The target is a GntR family transcriptional regulator from Bacteroidales, or possibly one domain of it.

Target sequence: MQFDTNKAIYLQIADHIMDRIMDGTFSADQRVPSVRELAAEMEVNPNTTVRSYEWLEQRGIIFNRRGCGYFVAANGHEIVSGMRRAEFYADELPRFFERIRALGWTTMELASEYENFLKQ

The site is largely helical, and the starting design is a 92-residue minibinder that meets it with its second and third helices.

Starting sequence: DEETEKALEEKLALAKADAAQYVAKLKKEGKEPLSEEVSEYAFQRLNKRLKKYAKKLKKEGMSDEEIESLMQEEYIKFDMAVAIAYRAAMAQ

The predicted pose of the binder on its target:
């Protein structure tokens, strides 16, 4: 896995797990890879993977079952989906609107383009 | 019930205020506030308050299951609440 130099590695590992939850690869109550398995897969120090799993666990996305490893929480998909929506709202949407305003688009032009997109 | 709901609403409001204050701090330092950094800052502060509150609720007799459910609901509300506060603060 290639990592972006502008973001902490442990957060990018967490993003990978969250992406697999969003695309259905990992479902509620399903076991995610062990710390060692994921560290080997991503070619990172196991301590970095531990930090990623702690971050996900703090947010209620995964939980530890003693002796069995880590599992996707029952509401893990809901939590990740909400995080992705919040990130879109906070970052992508304002940047998109700034570009649209700079190009001189009207609200009607924007709505029309979106309606055309939905027809595809 | 209502007292618990109000207490949790107050903690969420503090998280939003923490986010707005951190944005202002970073701007004064000449740094670009990144939403993920602001969210992490606000989350760690909320998490500490929620852990403390959970202990209080347990001493008052609330079951571990009910406490966990309440905390999970707060974590779900957190992300959008902080995103709104962040975006508002960035617009100023």
């Amino acid at each position: 896995m290639q990592f972006d130099t502008n973001k902490a590695i442990y957060l990018q590992i967490a993003d990978h797990i969250m992406d697999r939850i969003m695309d259905g690869t990992f479902s509620a109550d399903q076991r995610v890879p062990s710390v060692r398995e994921l560290a080997a897969e991503m070619e990172v120090n196991p301590n970095t993977t531990v930090r990623s799993y702690e971050w996900l666990e703090q947010r209620g996305i995964i939980f530890n079952r003693r002796g069995c490893g880590y599992f996707v929480a029952a509401n893990g998909h809901e939590i990740v989906s909400g995080m992705r929506r919040a990130e879109f709202y906070a970052d992508e949407l304002p940047r998109f609107f700034e570009r649209i305003r700079a190009l001189g688009w009207t609200t009607m032009e924007l709505a029309s383009e979106y309606e055309n997109f939905l027809k595809q | 019930d209502e007292e618990t709901e109000k207490a949790l609403e107050e903690k969420l409001a503090l998280a939003k205020a923490d986010a707005a204050q951190y944005v202002a701090k970073l701007k004064k330092e000449g740094k670009e506030p990144l939403s993920e950094e602001v969210s992490e800052y606000a989350f760690q502060r909320l998490n500490k308050r929620l852990k403390k509150y959970a202990k209080k609720l347990k001493k008052e007799g609330m079951s571990d299951e009910e406490i966990e459910s309440l905390m999970q609901e707060e974590y779900i509300k957190f992300d959008m609440a902080v995103a709104i506060a962040y975006r508002a603060a960035m617009a100023q």

Helix 2 of the binder makes mostly polar contacts, with target K7, W55, Q58, R59 and D91. Helix 3 lies along the target from E78 to P94. All structures and binding changes described here are computed, not measured in the lab. Mutations always refer to the binder, and each design is built on and compared with the current lead, initially the starting design.

## Design 1: E73Q/I76V

Binder E73 has no steady contact, while I76 rests against target E78 and I79. With E73Q/I76V applied, predicted binding is enhanced, and this design becomes the current lead. V76 keeps the same partners, and Q73 grazes target N75. Binder Y75 gains contact with target R59, G60 and I79, while E40 loses its hydrogen bond to target W55. The smaller valine may let helix 3 settle closer, but neither mutation is tested alone.

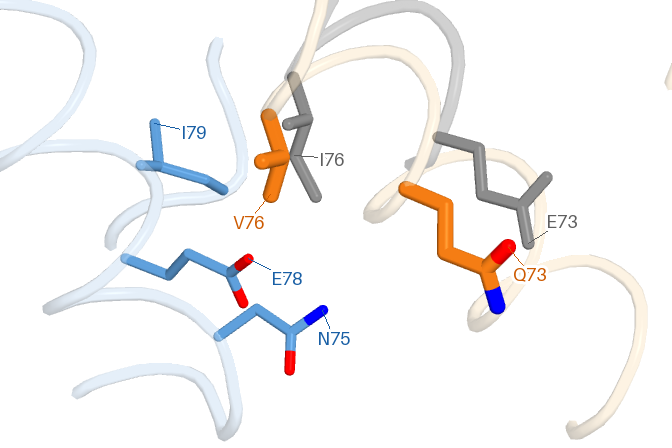
E73Q/I76V near target N75, E78 and I79, with old side chains gray, new ones orange and target residues blue. In every panel, a dashed line is a polar contact in that particular model; the text goes by what most predictions agree on, which may be fewer bonds.

## Design 2: E40W/R87Y

Binder E40 forms a salt bridge with target R59. Binder R87 hydrogen-bonds to the backbone of target Y89 and lies against Y89, A90 and P94. There is reason to expect that E40W/R87Y makes binding much weaker. No reliable binding mode emerges. Bulky rings probably cannot reproduce the charge pairing or arginine's backbone bond, and either loss could be responsible.

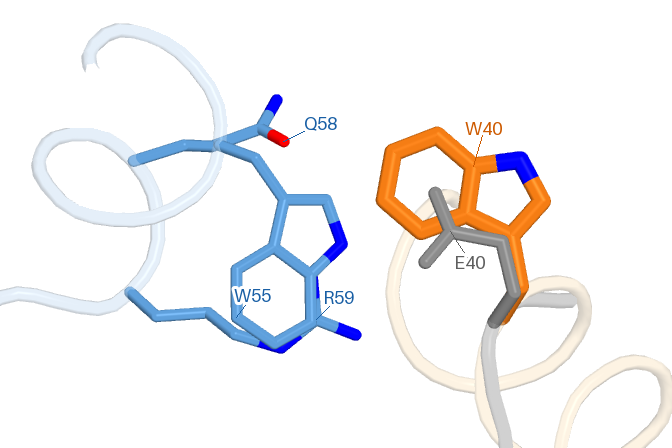
E40W overlaid on the lead's pose, near target W55, Q58 and R59.

## Design 3: V76I/M80G

Binder V76 touches target E78 and I79, and M80 lies across target R85, A86 and Y89. Under V76I/M80G, predicted affinity goes down. G80 only brushes target A86, and I76 contacts target N75 and E78. Binder Y75 loses target G60 and I79, although E40 regains its bond to W55. Glycine removes a nonpolar side chain and tends to destabilize helices, but the reversion at 76 may also contribute.

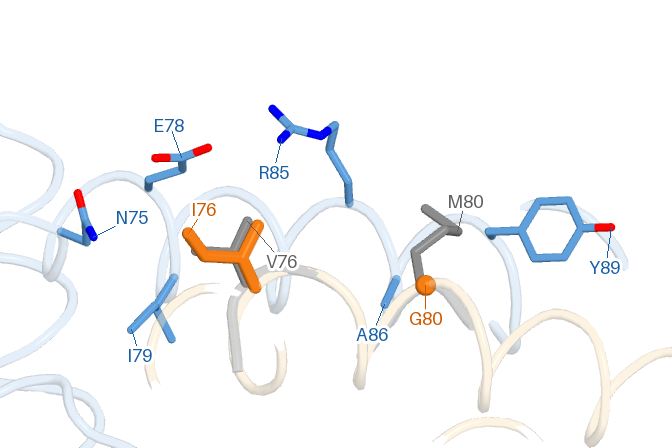
V76I/M80G with target N75, E78, I79, R85, A86 and Y89.

## Design 4: F43K/D79E

Binder F43 rests on target Q58 and R59, and D79 on target M83. In terms of predicted binding, F43K/D79E makes the binder far inferior to the current lead. The complex cannot be modelled with confidence. Lysine would bring positive charge beside target R59, and glutamate a longer charged side chain against nonpolar M83, so both are plausible liabilities.

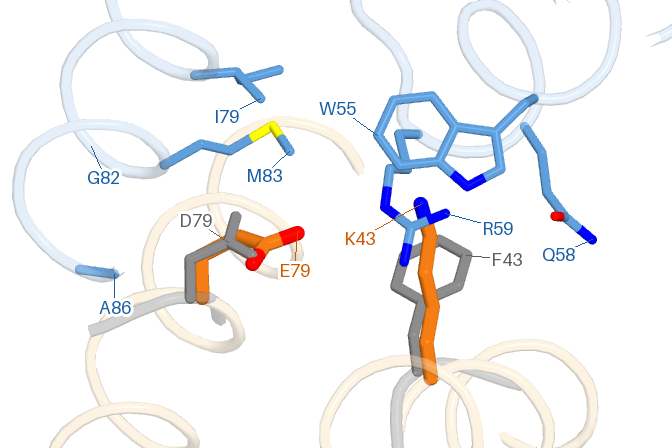
F43K/D79E overlaid on the lead's pose, near target Q58, R59 and M83.

## Design 5: Q72E/R87K

Binder Q72 touches target N75, and R87 holds the backbone of target Y89. With Q72E/R87K applied, predicted binding is sharply reduced. The binder has no dependable placement, although both mutations look conservative. Glutamate lacks glutamine's hydrogen-bond donor, and lysine lacks arginine's broad, flat guanidinium group. Either difference may matter.

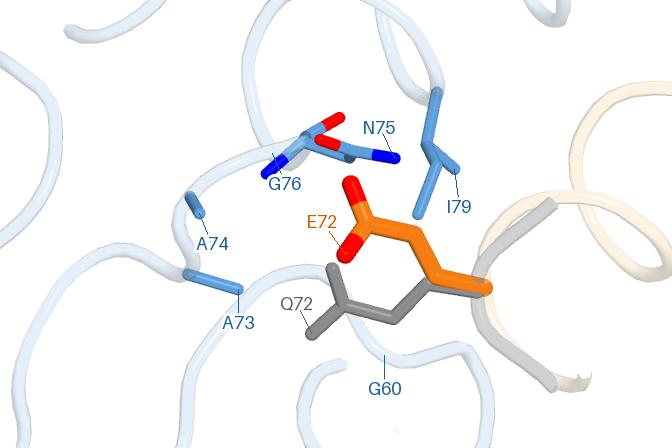
Q72E overlaid on the lead's pose, near target A74, N75 and I79.

## Design 6: F43T/I84L

Binder F43 covers target Q58 and R59, while I84 meets target Y89. F43T/I84L is expected to make binding neither stronger nor weaker, and the lead is unchanged. T43 still reaches R59, and L84 keeps Y89. Binder N47 and Q72 gain hydrogen bonds to the target backbone at Q58 and A74, respectively, while S35 and R87 lose their hydrogen bonds. These shifts may cancel, and the ring at 43 appears dispensable.

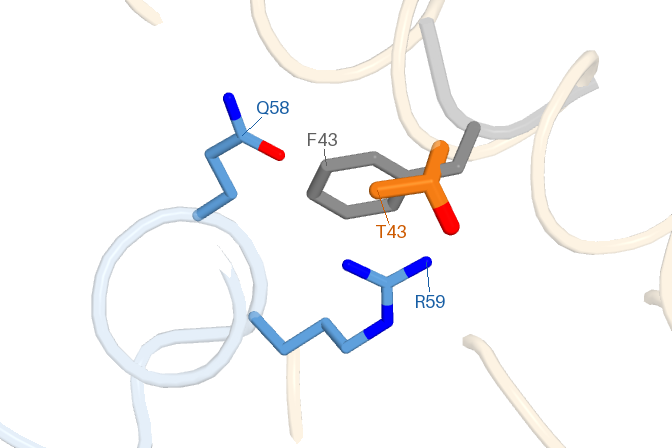
F43T beside target Q58 and R59.

## Design 7: Y75N/M80A

Binder Y75 spans target R59, G60 and I79, and M80 spans target R85, A86 and Y89. Under Y75N/M80A, computed affinity falls. N75 of the binder hydrogen-bonds to the backbone of target R59, and binder Q72 bonds to target N75, but A80 scarcely reaches target A86. The new polar contacts apparently fail to make up for the lost packing.

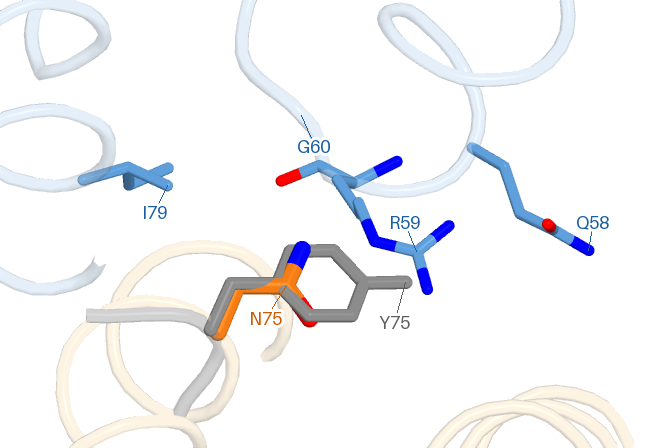
Y75N with target Q58, R59, G60 and I79.

## Design 8: D79A/A83V

Binder D79 contacts target M83, and binder A83 sits against target A86. For predicted binding, D79A/A83V leaves the binder well below the current lead. No trustworthy complex is obtained. An alanine facing an alanine suggests closely spaced helices, which branched valine could push apart. Shortening residue 79 may also cost packing.

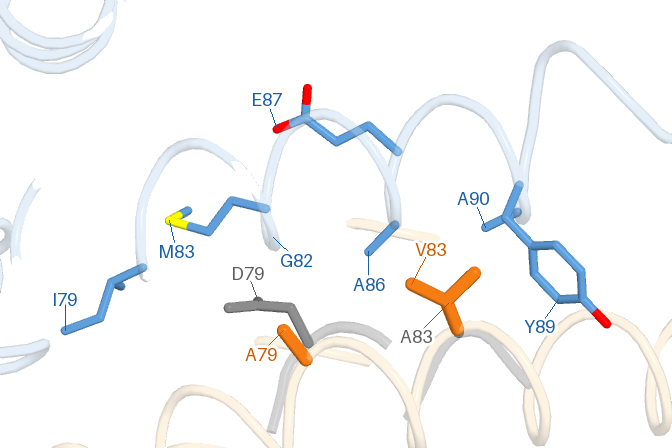
D79A/A83V overlaid on the lead's pose, near target M83, A86 and A90.

## Design 9: A17V/D79Y

Binder A17, in helix 1, has no steady contact with the target, and D79 lies against target M83. With A17V/D79Y applied, modelled binding is enhanced, and this design becomes the current lead. V17 stays off the interface, while Y79 keeps the M83 contact. An aromatic ring should suit methionine better than a carboxylate does, making D79Y the likelier cause, although an indirect effect of A17V is not excluded.

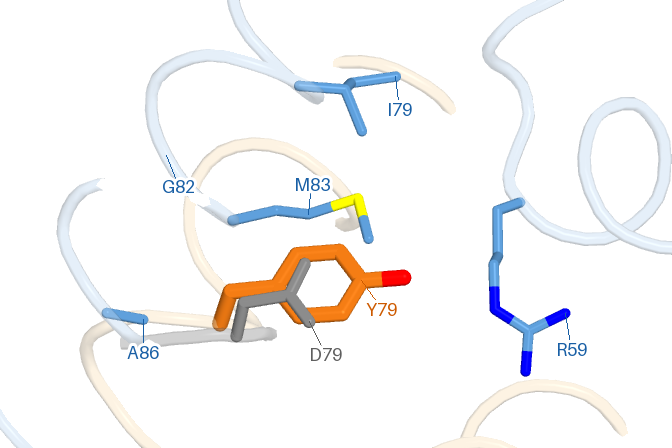
D79Y with target R59, I79, G82, M83 and A86.

## Design 10: S39I/E60Q

Binder S39 and E60, both in helix 2, lack steady target contacts. There is reason to expect that S39I/E60Q leaves binding about the same, and it is not carried forward. Neither new side chain engages the target, which probably explains the result. Binder M80 loses contact with target A86 at no evident cost.

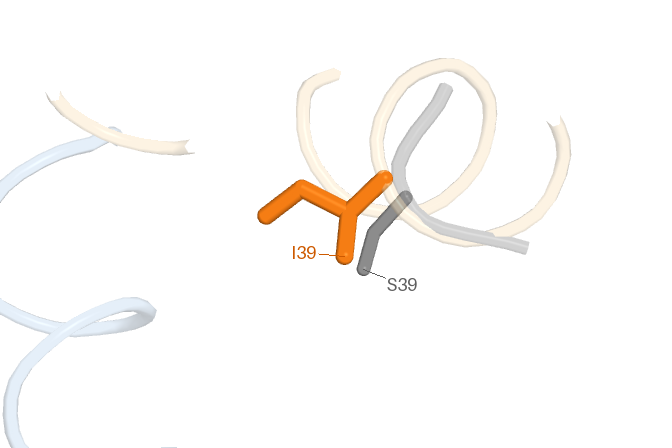
S39I, with no target residue close enough to be drawn.

## Design 11: Q44A/Y75F

Binder Q44 hydrogen-bonds to target Q58, and Y75 lies against target R59, G60 and I79. Under Q44A/Y75F, predicted affinity holds steady, and the lead stays. A44 loses the bond, whereas F75 retains all the tyrosine's partners. A like-charge approach between binder E36 and target D91 also disappears. The ring at 75 seems to matter more than its hydroxyl, and the Q44 bond appears expendable.

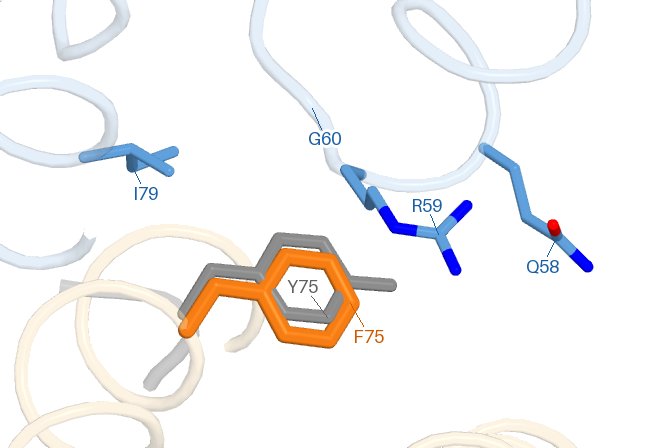
Y75F with target Q58, R59, G60 and I79.

## Design 12: E5Q/S39I

Neither binder E5, in helix 1, nor S39 touches the target steadily. In predicted binding, E5Q/S39I puts the binder on par with the current lead, which is retained. Both positions remain out of contact. Binder E36 again moves away from target D91 without a clear benefit, suggesting that this repulsion is minor.

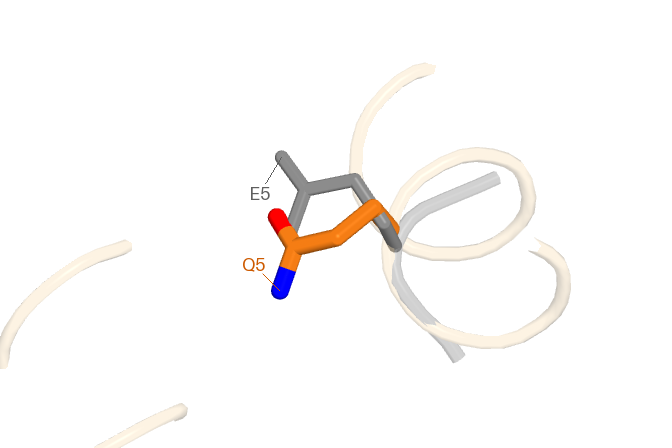
E5Q, with no target residue near enough to be shown.

## Design 13: Q72R/A83E

In the current lead, binder Q72 hydrogen-bonds to the backbone of target N75 and touches N75 and I79. Binder A83 faces target A86. With Q72R/A83E applied, predicted binding is greatly reduced. The binder's position becomes uncertain. Arginine may be too long to keep the backbone bond, and glutamate would put bulk and charge into a tight nonpolar contact.

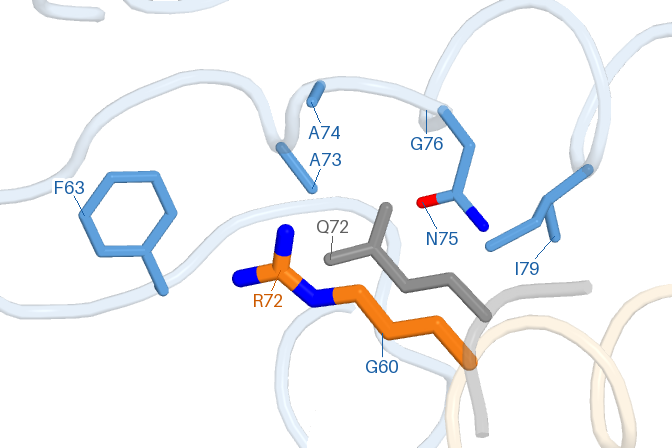
Q72R near target G60, F63, N75 and I79.

## Design 14: E40F/Y86P

Binder E40 pairs with target R59, and Y86 rests on target A90. E40F/Y86P is expected to make binding much weaker. No convincing arrangement of the complex is found. Phenylalanine cannot form the salt bridge, while proline removes the ring at 86 and probably distorts helix 3. Either could suffice.

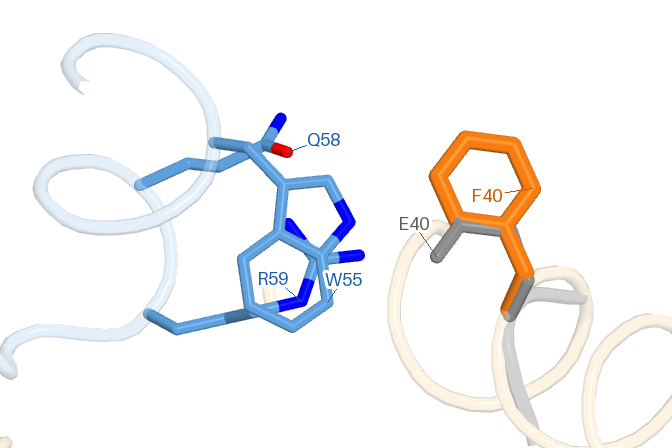
E40F overlaid on the lead's pose, near target W55, Q58 and R59.

## Design 15: S35R/Y75T

Binder S35 hydrogen-bonds to target D91, and Y75 covers target R59, G60 and I79. Under S35R/Y75T, modelled affinity goes down. R35 forms a salt bridge with D91 and touches target E87 and A90, and binder E36 pairs with target K7. However, T75 only skims R59 and I79, and binder Q72 loses its backbone bond. Losing the ring probably outweighs the new charge pairs, though S35R alone is untested.

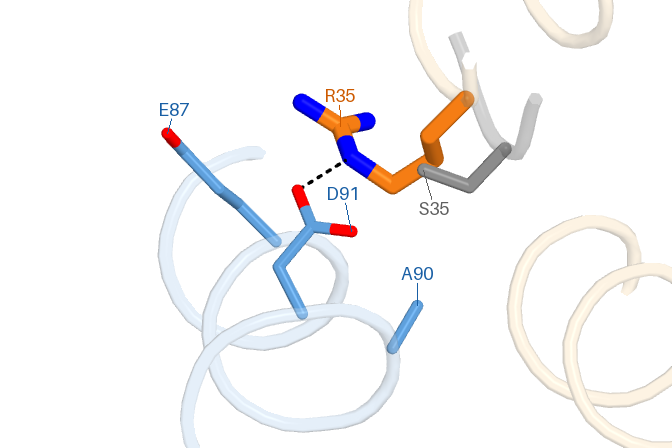
S35R with target E87, A90 and D91.

## Design 16: E40R/A83Y

Binder E40 is bridged to target R59, and A83 abuts target A86. In terms of expected binding, E40R/A83Y makes the binder far inferior to the current lead. The model cannot place it reliably. Arginine would turn attraction to R59 into repulsion, and tyrosine is probably too large for the space at 83.

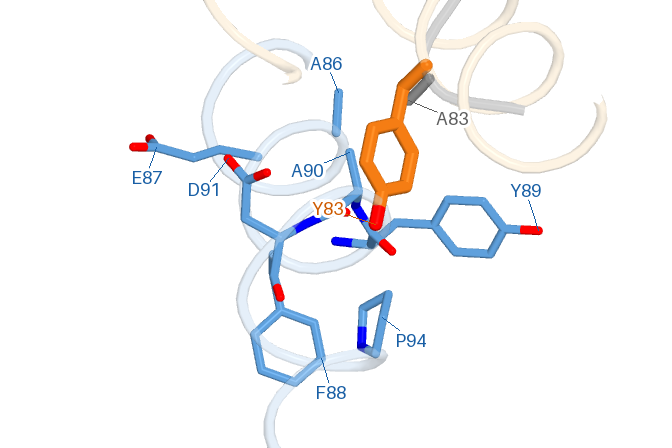
A83Y overlaid on the lead's pose, near target A86, Y89 and A90.

## Design 17: Y75L/M80R

Binder Y75 contacts target R59, G60 and I79, and M80 contacts target R85, A86 and Y89. With Y75L/M80R applied, predicted binding is strongly reduced. L75 keeps only R59, R80 makes marginal contact with A86, and binder S35 and Q72 lose their hydrogen bonds. Leucine apparently covers less surface than a ring, and arginine may be repelled by target R85.

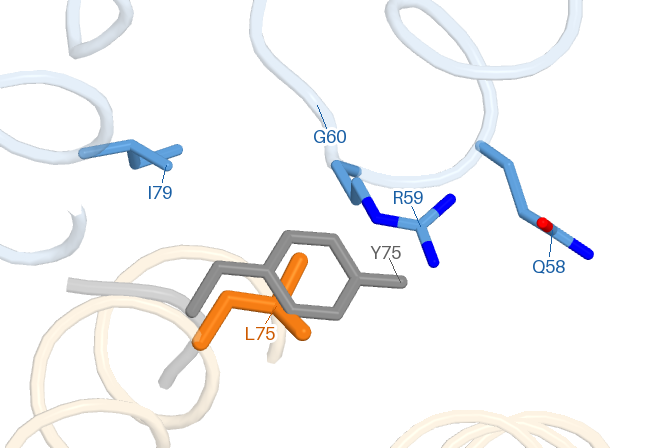
Y75L with target Q58, R59, G60 and I79.

## Final design and target preferences

The best design overall is design 9, which carries A17V/E73Q/I76V/D79Y. It has a confidently modelled interface and is predicted to bind better than the starting design.

Final sequence: DEETEKALEEKLALAKVDAAQYVAKLKKEGKEPLSEEVSEYAFQRLNKRLKKYAKKLKKEGMSDEEIESLMQQEYVKFYMAVAIAYRAAMAQ

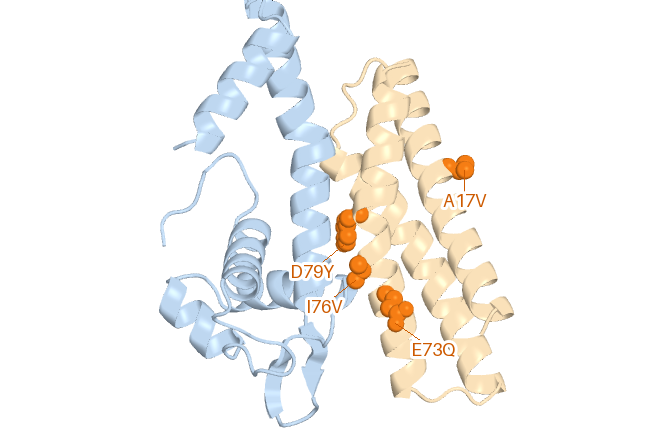
The final complex, with the target pale blue, the binder pale orange and side chains that differ from the start as orange spheres.

Because the mutations come in pairs, preferences at single positions are inferences. The predictions favor an interface carried mainly by binder helix 3. They point to an aromatic ring at 75 against target R59, G60 and I79, valine at 76 beside target E78 and I79, and tyrosine at 79 against target M83. Methionine is favored at 80, across target R85, A86 and Y89, with alanine at 83 opposite target A86. Isoleucine or leucine at 84 suits target Y89.

The favored polar anchors are binder E40, paired with target R59, and binder Q72 and R87, bonded to the target backbone at N75 and Y89. Every design that replaces any of these has much weaker predicted binding. Binder positions 5, 39, 44 and 60 appear tolerant, and 43 accepts threonine.

The predictions argue against enlarging binder residue 83, shortening or charging residue 80, placing positive charge near target R59, putting proline in helix 3, or giving up the ring at 75, even when new polar contacts form.